A nanobody against a core-binding domain

The surface covered by this nanobody, on a core-binding (CB) domain-containing protein, comprised a charged strand near the N terminus, the helix following it, and a largely nonpolar patch where a later helix runs into a loop.

Target sequence: METKKEKMSWQELLIVYLEFKQLRKQTIYNYQRYIEAFTRFFNRDFTDINSINHKTVSNFRGHILEVRQCKNVTWNSYCRHFKALMGFGIEHGLVIQKKIHLIRC

Starting nanobody: EVQLVESGGGLVQPGGSLTLSCAASGSISNFGLMAWYRQAPGKKRELVAGIFRSDNTFYMDSVKGRFTISRDNAKNSVYLQMNSLRAEDTAVYYCAAHVPWDEWYIYWGQGTLVTVSS

All structures and effects on binding described here were computed by a prediction model, not measured at the bench. Residues are numbered sequentially along each chain, without an antibody numbering scheme.

Initially, the nanobody's CDR3 loop and adjoining framework paired backbone to backbone with the target's strand, while CDR1, CDR2 and other framework residues lay against the helices. Each variant was made from, and compared with, the working design, meaning the best so far.

The CDR3 mutation I106V ranked lower than the start. Ile106 had made a backbone hydrogen bond with target Glu6 and rested against Met8 and Glu12. Valine is one carbon smaller and may have filled that space less well, though the variant could not be placed reliably.

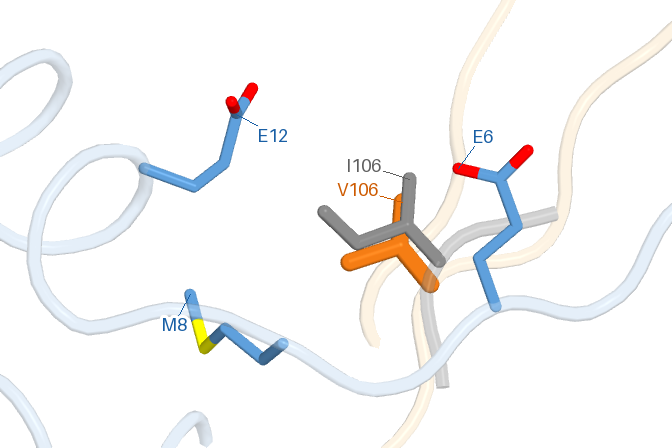
I106V beside target Glu6, Met8 and Glu12, with the old side chain gray, the new one orange and target residues blue. Throughout, dashed lines are the polar contacts of just the one model drawn; some don't hold up in repeat predictions, and the text doesn't count them.

With P100G, also in CDR3, predicted affinity was far lower. Pro100 had lain against Gly93 and Leu94 in the target's loop. No dependable structure emerged, but glycine removes both a packing surface and a backbone restraint, which plausibly loosened CDR3.

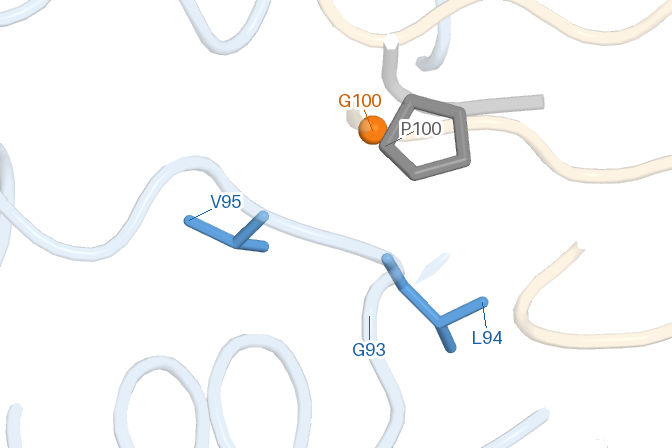
P100G near target Gly93, Leu94 and Val95.

The CDR3 pair D102I and W104A ranked higher and became the working design. Asp102 had lacked a steady partner, and Ile102 only grazed target Asn50 and Ile96. Ala104 kept the backbone hydrogen bond to target Met8 and packed against that residue, giving up tryptophan's contacts with Ile49, Asn50, Val95, Ile96 and Lys99. Elsewhere, binder Leu33 reached target Leu94, and binder Glu103 formed a salt bridge with target Lys7. Removing the bulky ring may have let CDR3 settle, but neither mutation was tested alone.

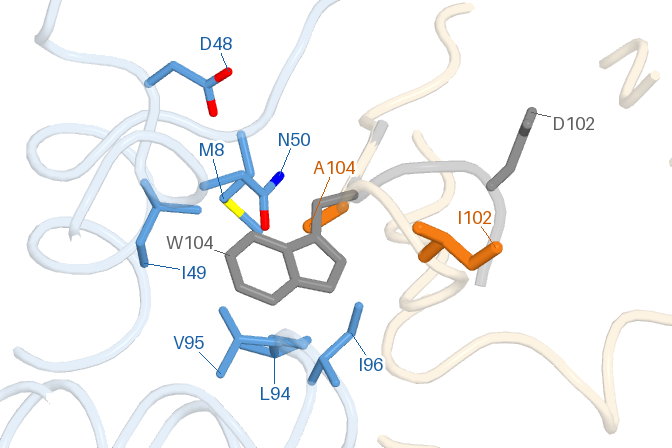
D102I and W104A among target Met8, Asn50, Val95 and Ile96.

Combining F52R in CDR2 with Y107F in CDR3 made the modelled interaction much weaker. Phe52 had sat among target Val16, Phe20, Phe88 and His92, and Tyr107 against target Thr3 and Lys5. A charge in that mostly nonpolar cluster seemed the likelier problem, but the new arrangement was uncertain, and losing the tyrosine hydroxyl could also have mattered.

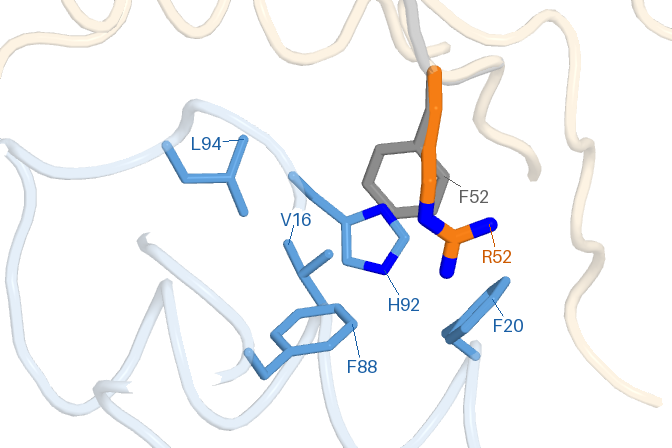
F52R laid onto the earlier design's pose, with target Val16, Phe20, Phe88 and His92.

A design carrying F52M and I106V ranked far lower. Its contacts could not be assigned with confidence. Methionine is nonpolar but offers no flat ring to the target's aromatic residues. Since I106V had already ranked lower alone, the loss could not be pinned on position 52.

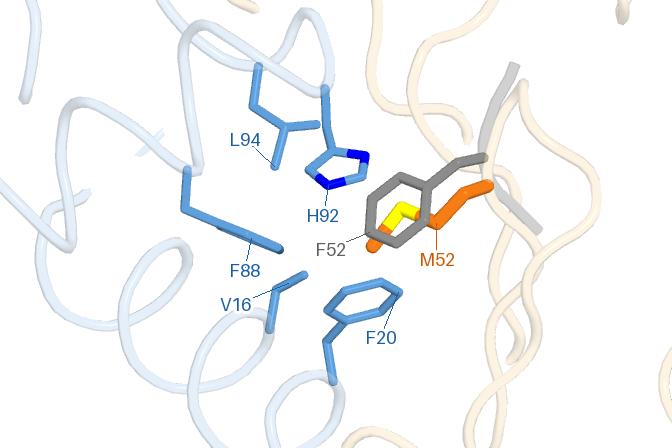
F52M facing target Val16, Phe20, Phe88 and His92.

W101E, in CDR3, was predicted to improve binding and was carried forward. Both side chains merely brushed target Ile96. Binder Gln3 gained a hydrogen bond to target Thr3, while binder Arg45 lost its salt bridge to target Glu6 and binder Pro100 left target Leu94. These shifts offered no clear explanation, though a position so loosely engaged may suit a charged group better than a large hydrophobic ring.

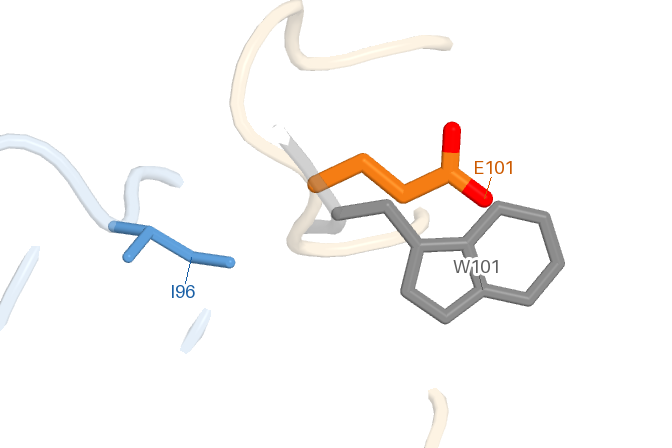
W101E beside target Ile96.

Y107E was predicted to destabilize the complex greatly. The binder's tyrosine had covered Thr3 and Lys5 on the target's strand. Glutamate might in principle pair with that lysine, but no trustworthy pose resulted, suggesting that charge could not replace the ring's broad surface.

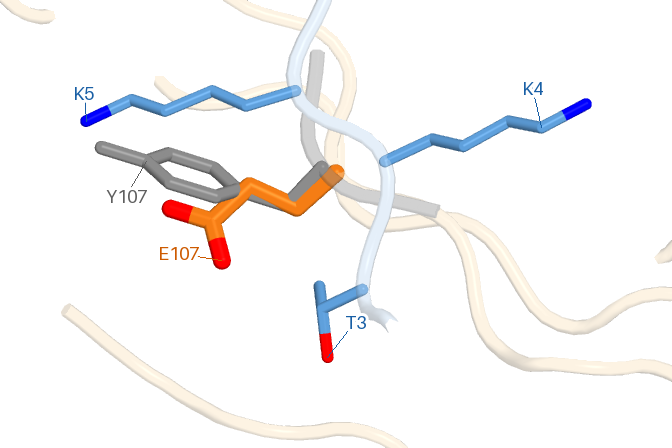
Y107E along target Thr3, Lys4 and Lys5.

After the CDR2 mutation F58W, predicted affinity was much lower. Phe58 had fitted against Val16, Glu19 and Phe20 on the target's helix. The larger indole may have crowded this site, although the variant's placement was too uncertain to tell.

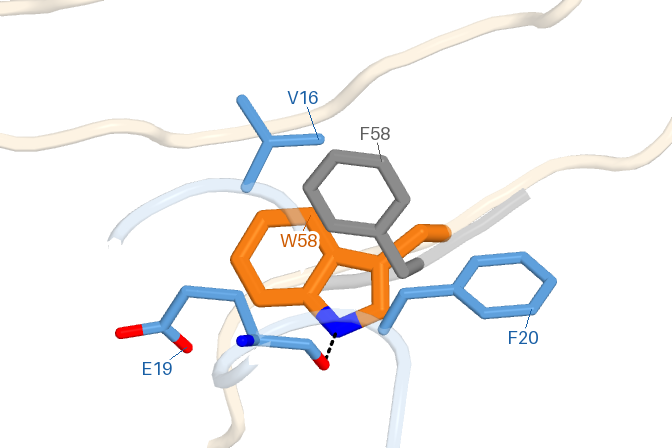
F58W against target Val16, Glu19 and Phe20.

The E101I design ranked lower. Like glutamate, isoleucine scarcely reached target Ile96, and binder Pro100 regained its contact with target Leu94, so contacts did not explain the drop. Glutamate had now outranked two hydrophobic residues here, consistent with a preference for polarity or negative charge.

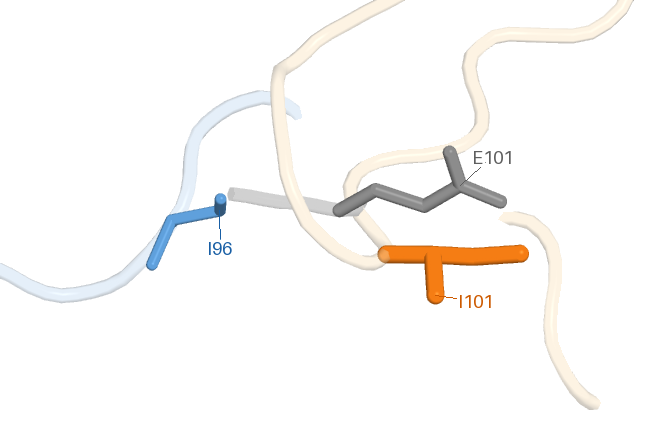
E101I beside target Ile96.

Y105E, in CDR3, was predicted to impair binding. Tyr105 had stretched across target Lys5, Glu6 and Lys7, whereas glutamate engaged only Lys5, forming a salt bridge. An ion pair must compete with water, and this one apparently did not repay the lost packing.

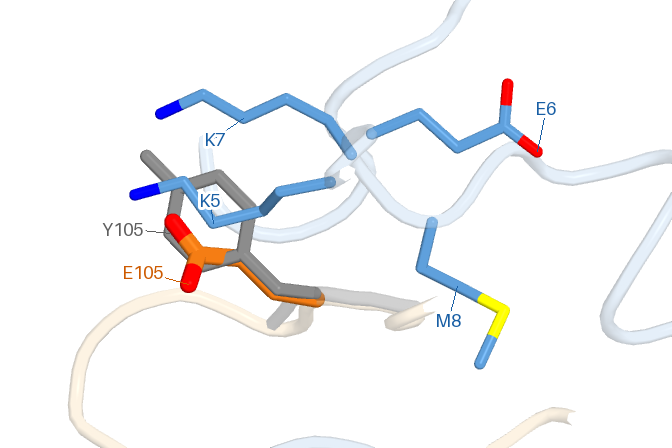
Y105E along target Lys5, Glu6 and Lys7.

With G32N in CDR1 and A104V in CDR3, the modelled interaction got stronger, and both joined the working design. Gly32 had only skimmed target His92, Gly93 and Leu94, while Asn32 packed against Gly93 and hydrogen-bonded to its backbone. Val104 retained the backbone bond to target Met8 and reached the hydrophobic run of Leu94, Val95 and Ile96. Target Lys5 also gained a salt bridge from binder Glu101 and a hydrogen bond from binder Tyr107, although some packing was lost, including that of binder Phe52 on target Val16. Either mutation, or both, could have supplied the gain.

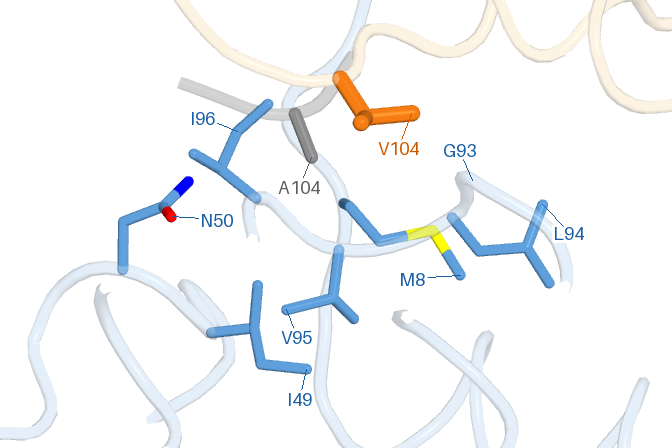
A104V with target Met8, Leu94, Val95 and Ile96.

L33Y in CDR1, together with Y107S, ranked far lower. Tyr33 touched target Val16 and Leu94, as leucine had. Ser107 lost the packing and hydrogen bond at target Lys5, keeping only faint contact with Thr3 and Lys4, and binder Leu4 lost its backbone hydrogen bond to target Thr3. The visible damage lay along the strand, but a cost from Tyr33 could not be excluded.

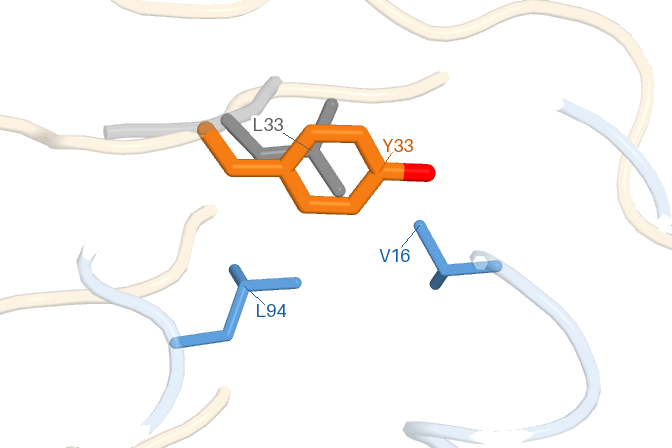
L33Y between target Val16 and Leu94.

The single mutation L33K left predicted affinity far lower. Lysine still met target Val16 and Leu94, and binder Gln110 even gained contacts with target Glu2, so the contacts alone did not account for the result. A likely cost was stripping water from a charged group between nonpolar side chains.

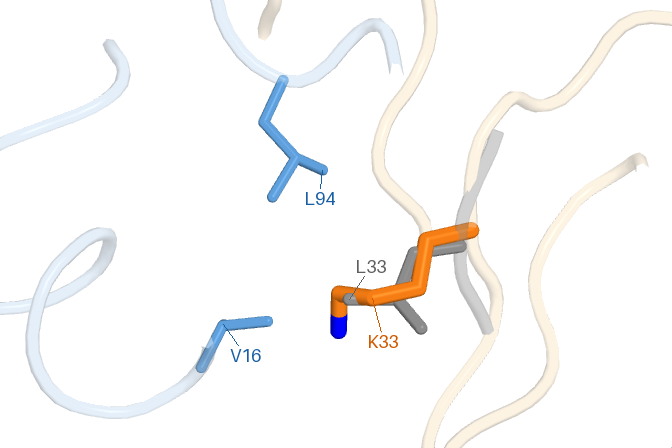
L33K between target Val16 and Leu94.

L33R made the modelled interaction weaker. Arginine kept target Val16, left Leu94 and formed a salt bridge with Glu12. Meanwhile, binder Leu47, Phe52 and Phe58 lost contact with target Val16, Phe88 and Phe20, respectively. Finding a partner for its charge may explain why arginine cost less than lysine, though it seemed to disturb the surrounding packing.

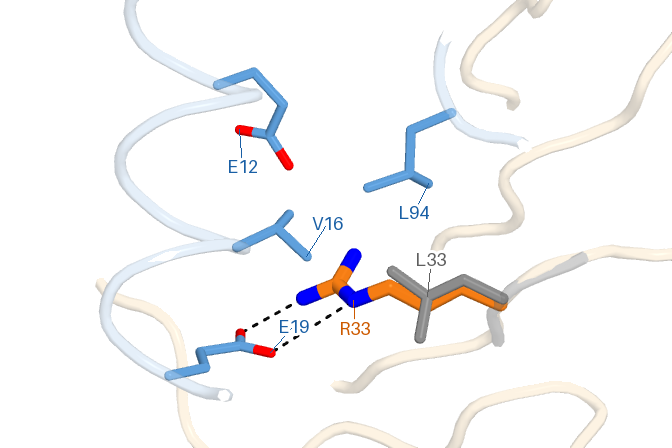
L33R with target Glu12, Val16, Glu19 and Leu94.

Together, F52V and V104L were predicted to impair binding severely. Phe52 had contacted target Phe20, Phe88 and His92, and Val104 the target's hydrophobic loop. Valine may have been too short for the first site, or leucine too large for the second, but there was no reliable structure to distinguish these explanations.

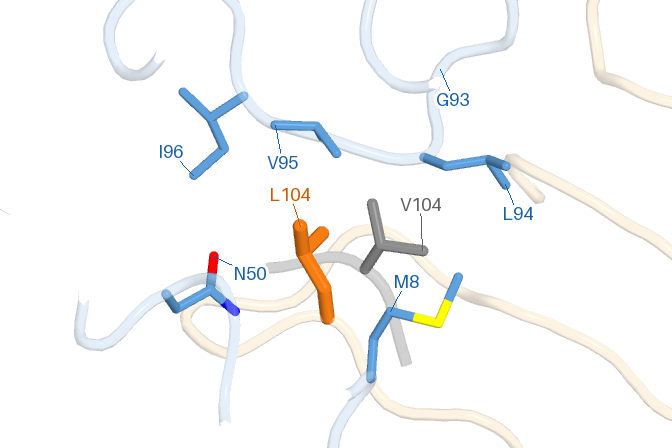
V104L with target Met8, Leu94, Val95 and Ile96.

The design with N32Y and F52T ranked much lower. Tyr32 lay against target Gly93 and Leu94 without asparagine's hydrogen bond, and Thr52 hardly reached target Phe20 and His92. Binder Val104 also slipped away from target Leu94 and Val95. Losing the hydrogen bond and vacating the aromatic cluster could both have contributed.

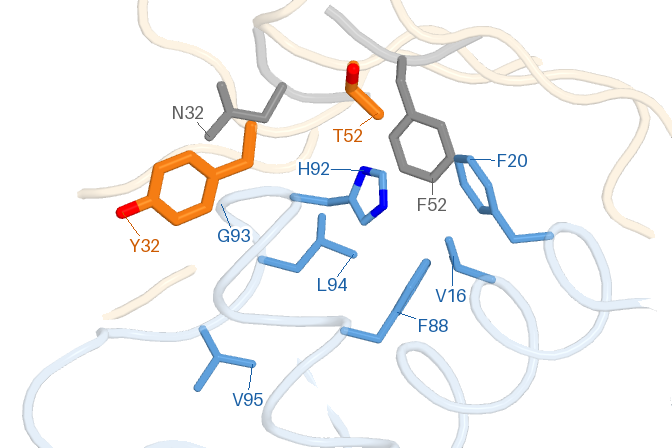
N32Y and F52T near target Phe20, Phe88, His92, Gly93 and Leu94.

The best design overall carried G32N, W101E, D102I and W104V relative to the start. It ranked far higher than the starting nanobody, and its interface was predicted with moderate confidence.

Final sequence: EVQLVESGGGLVQPGGSLTLSCAASGSISNFNLMAWYRQAPGKKRELVAGIFRSDNTFYMDSVKGRFTISRDNAKNSVYLQMNSLRAEDTAVYYCAAHVPEIEVYIYWGQGTLVTVSS

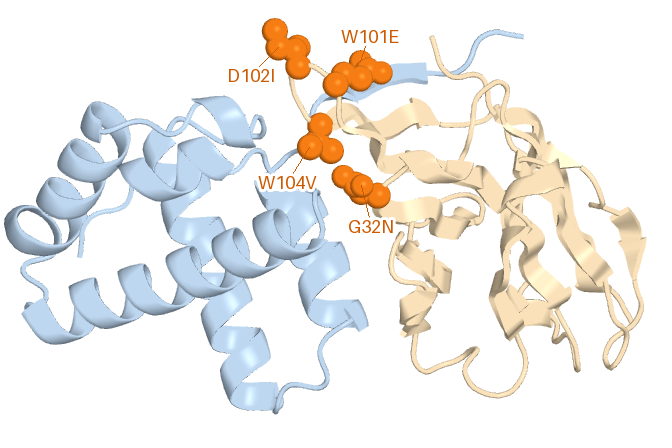
The whole final complex, with the target pale blue, the binder pale orange and side chains that differ from the start as orange spheres.

Along the target's strand, the predictions favored backbone pairing from binder positions 104, 106 and 108 to target Met8, Glu6 and Lys4, supported by isoleucine at 106 and tyrosines at 105 and 107. Over the helices, they favored leucine at binder position 33 and phenylalanines at 52 and 58, although position 52 was never changed alone. Beside the target's loop, the preferred combination was a hydrogen-bonding asparagine at binder position 32 and a compact valine at 104, while glutamate at 101 could pair with target Lys5. The predictions disfavored charges in the nonpolar patch, a larger ring at binder position 58, glycine in place of binder Pro100, and exchanging the strand-covering tyrosines for small or acidic residues, even when a salt bridge resulted.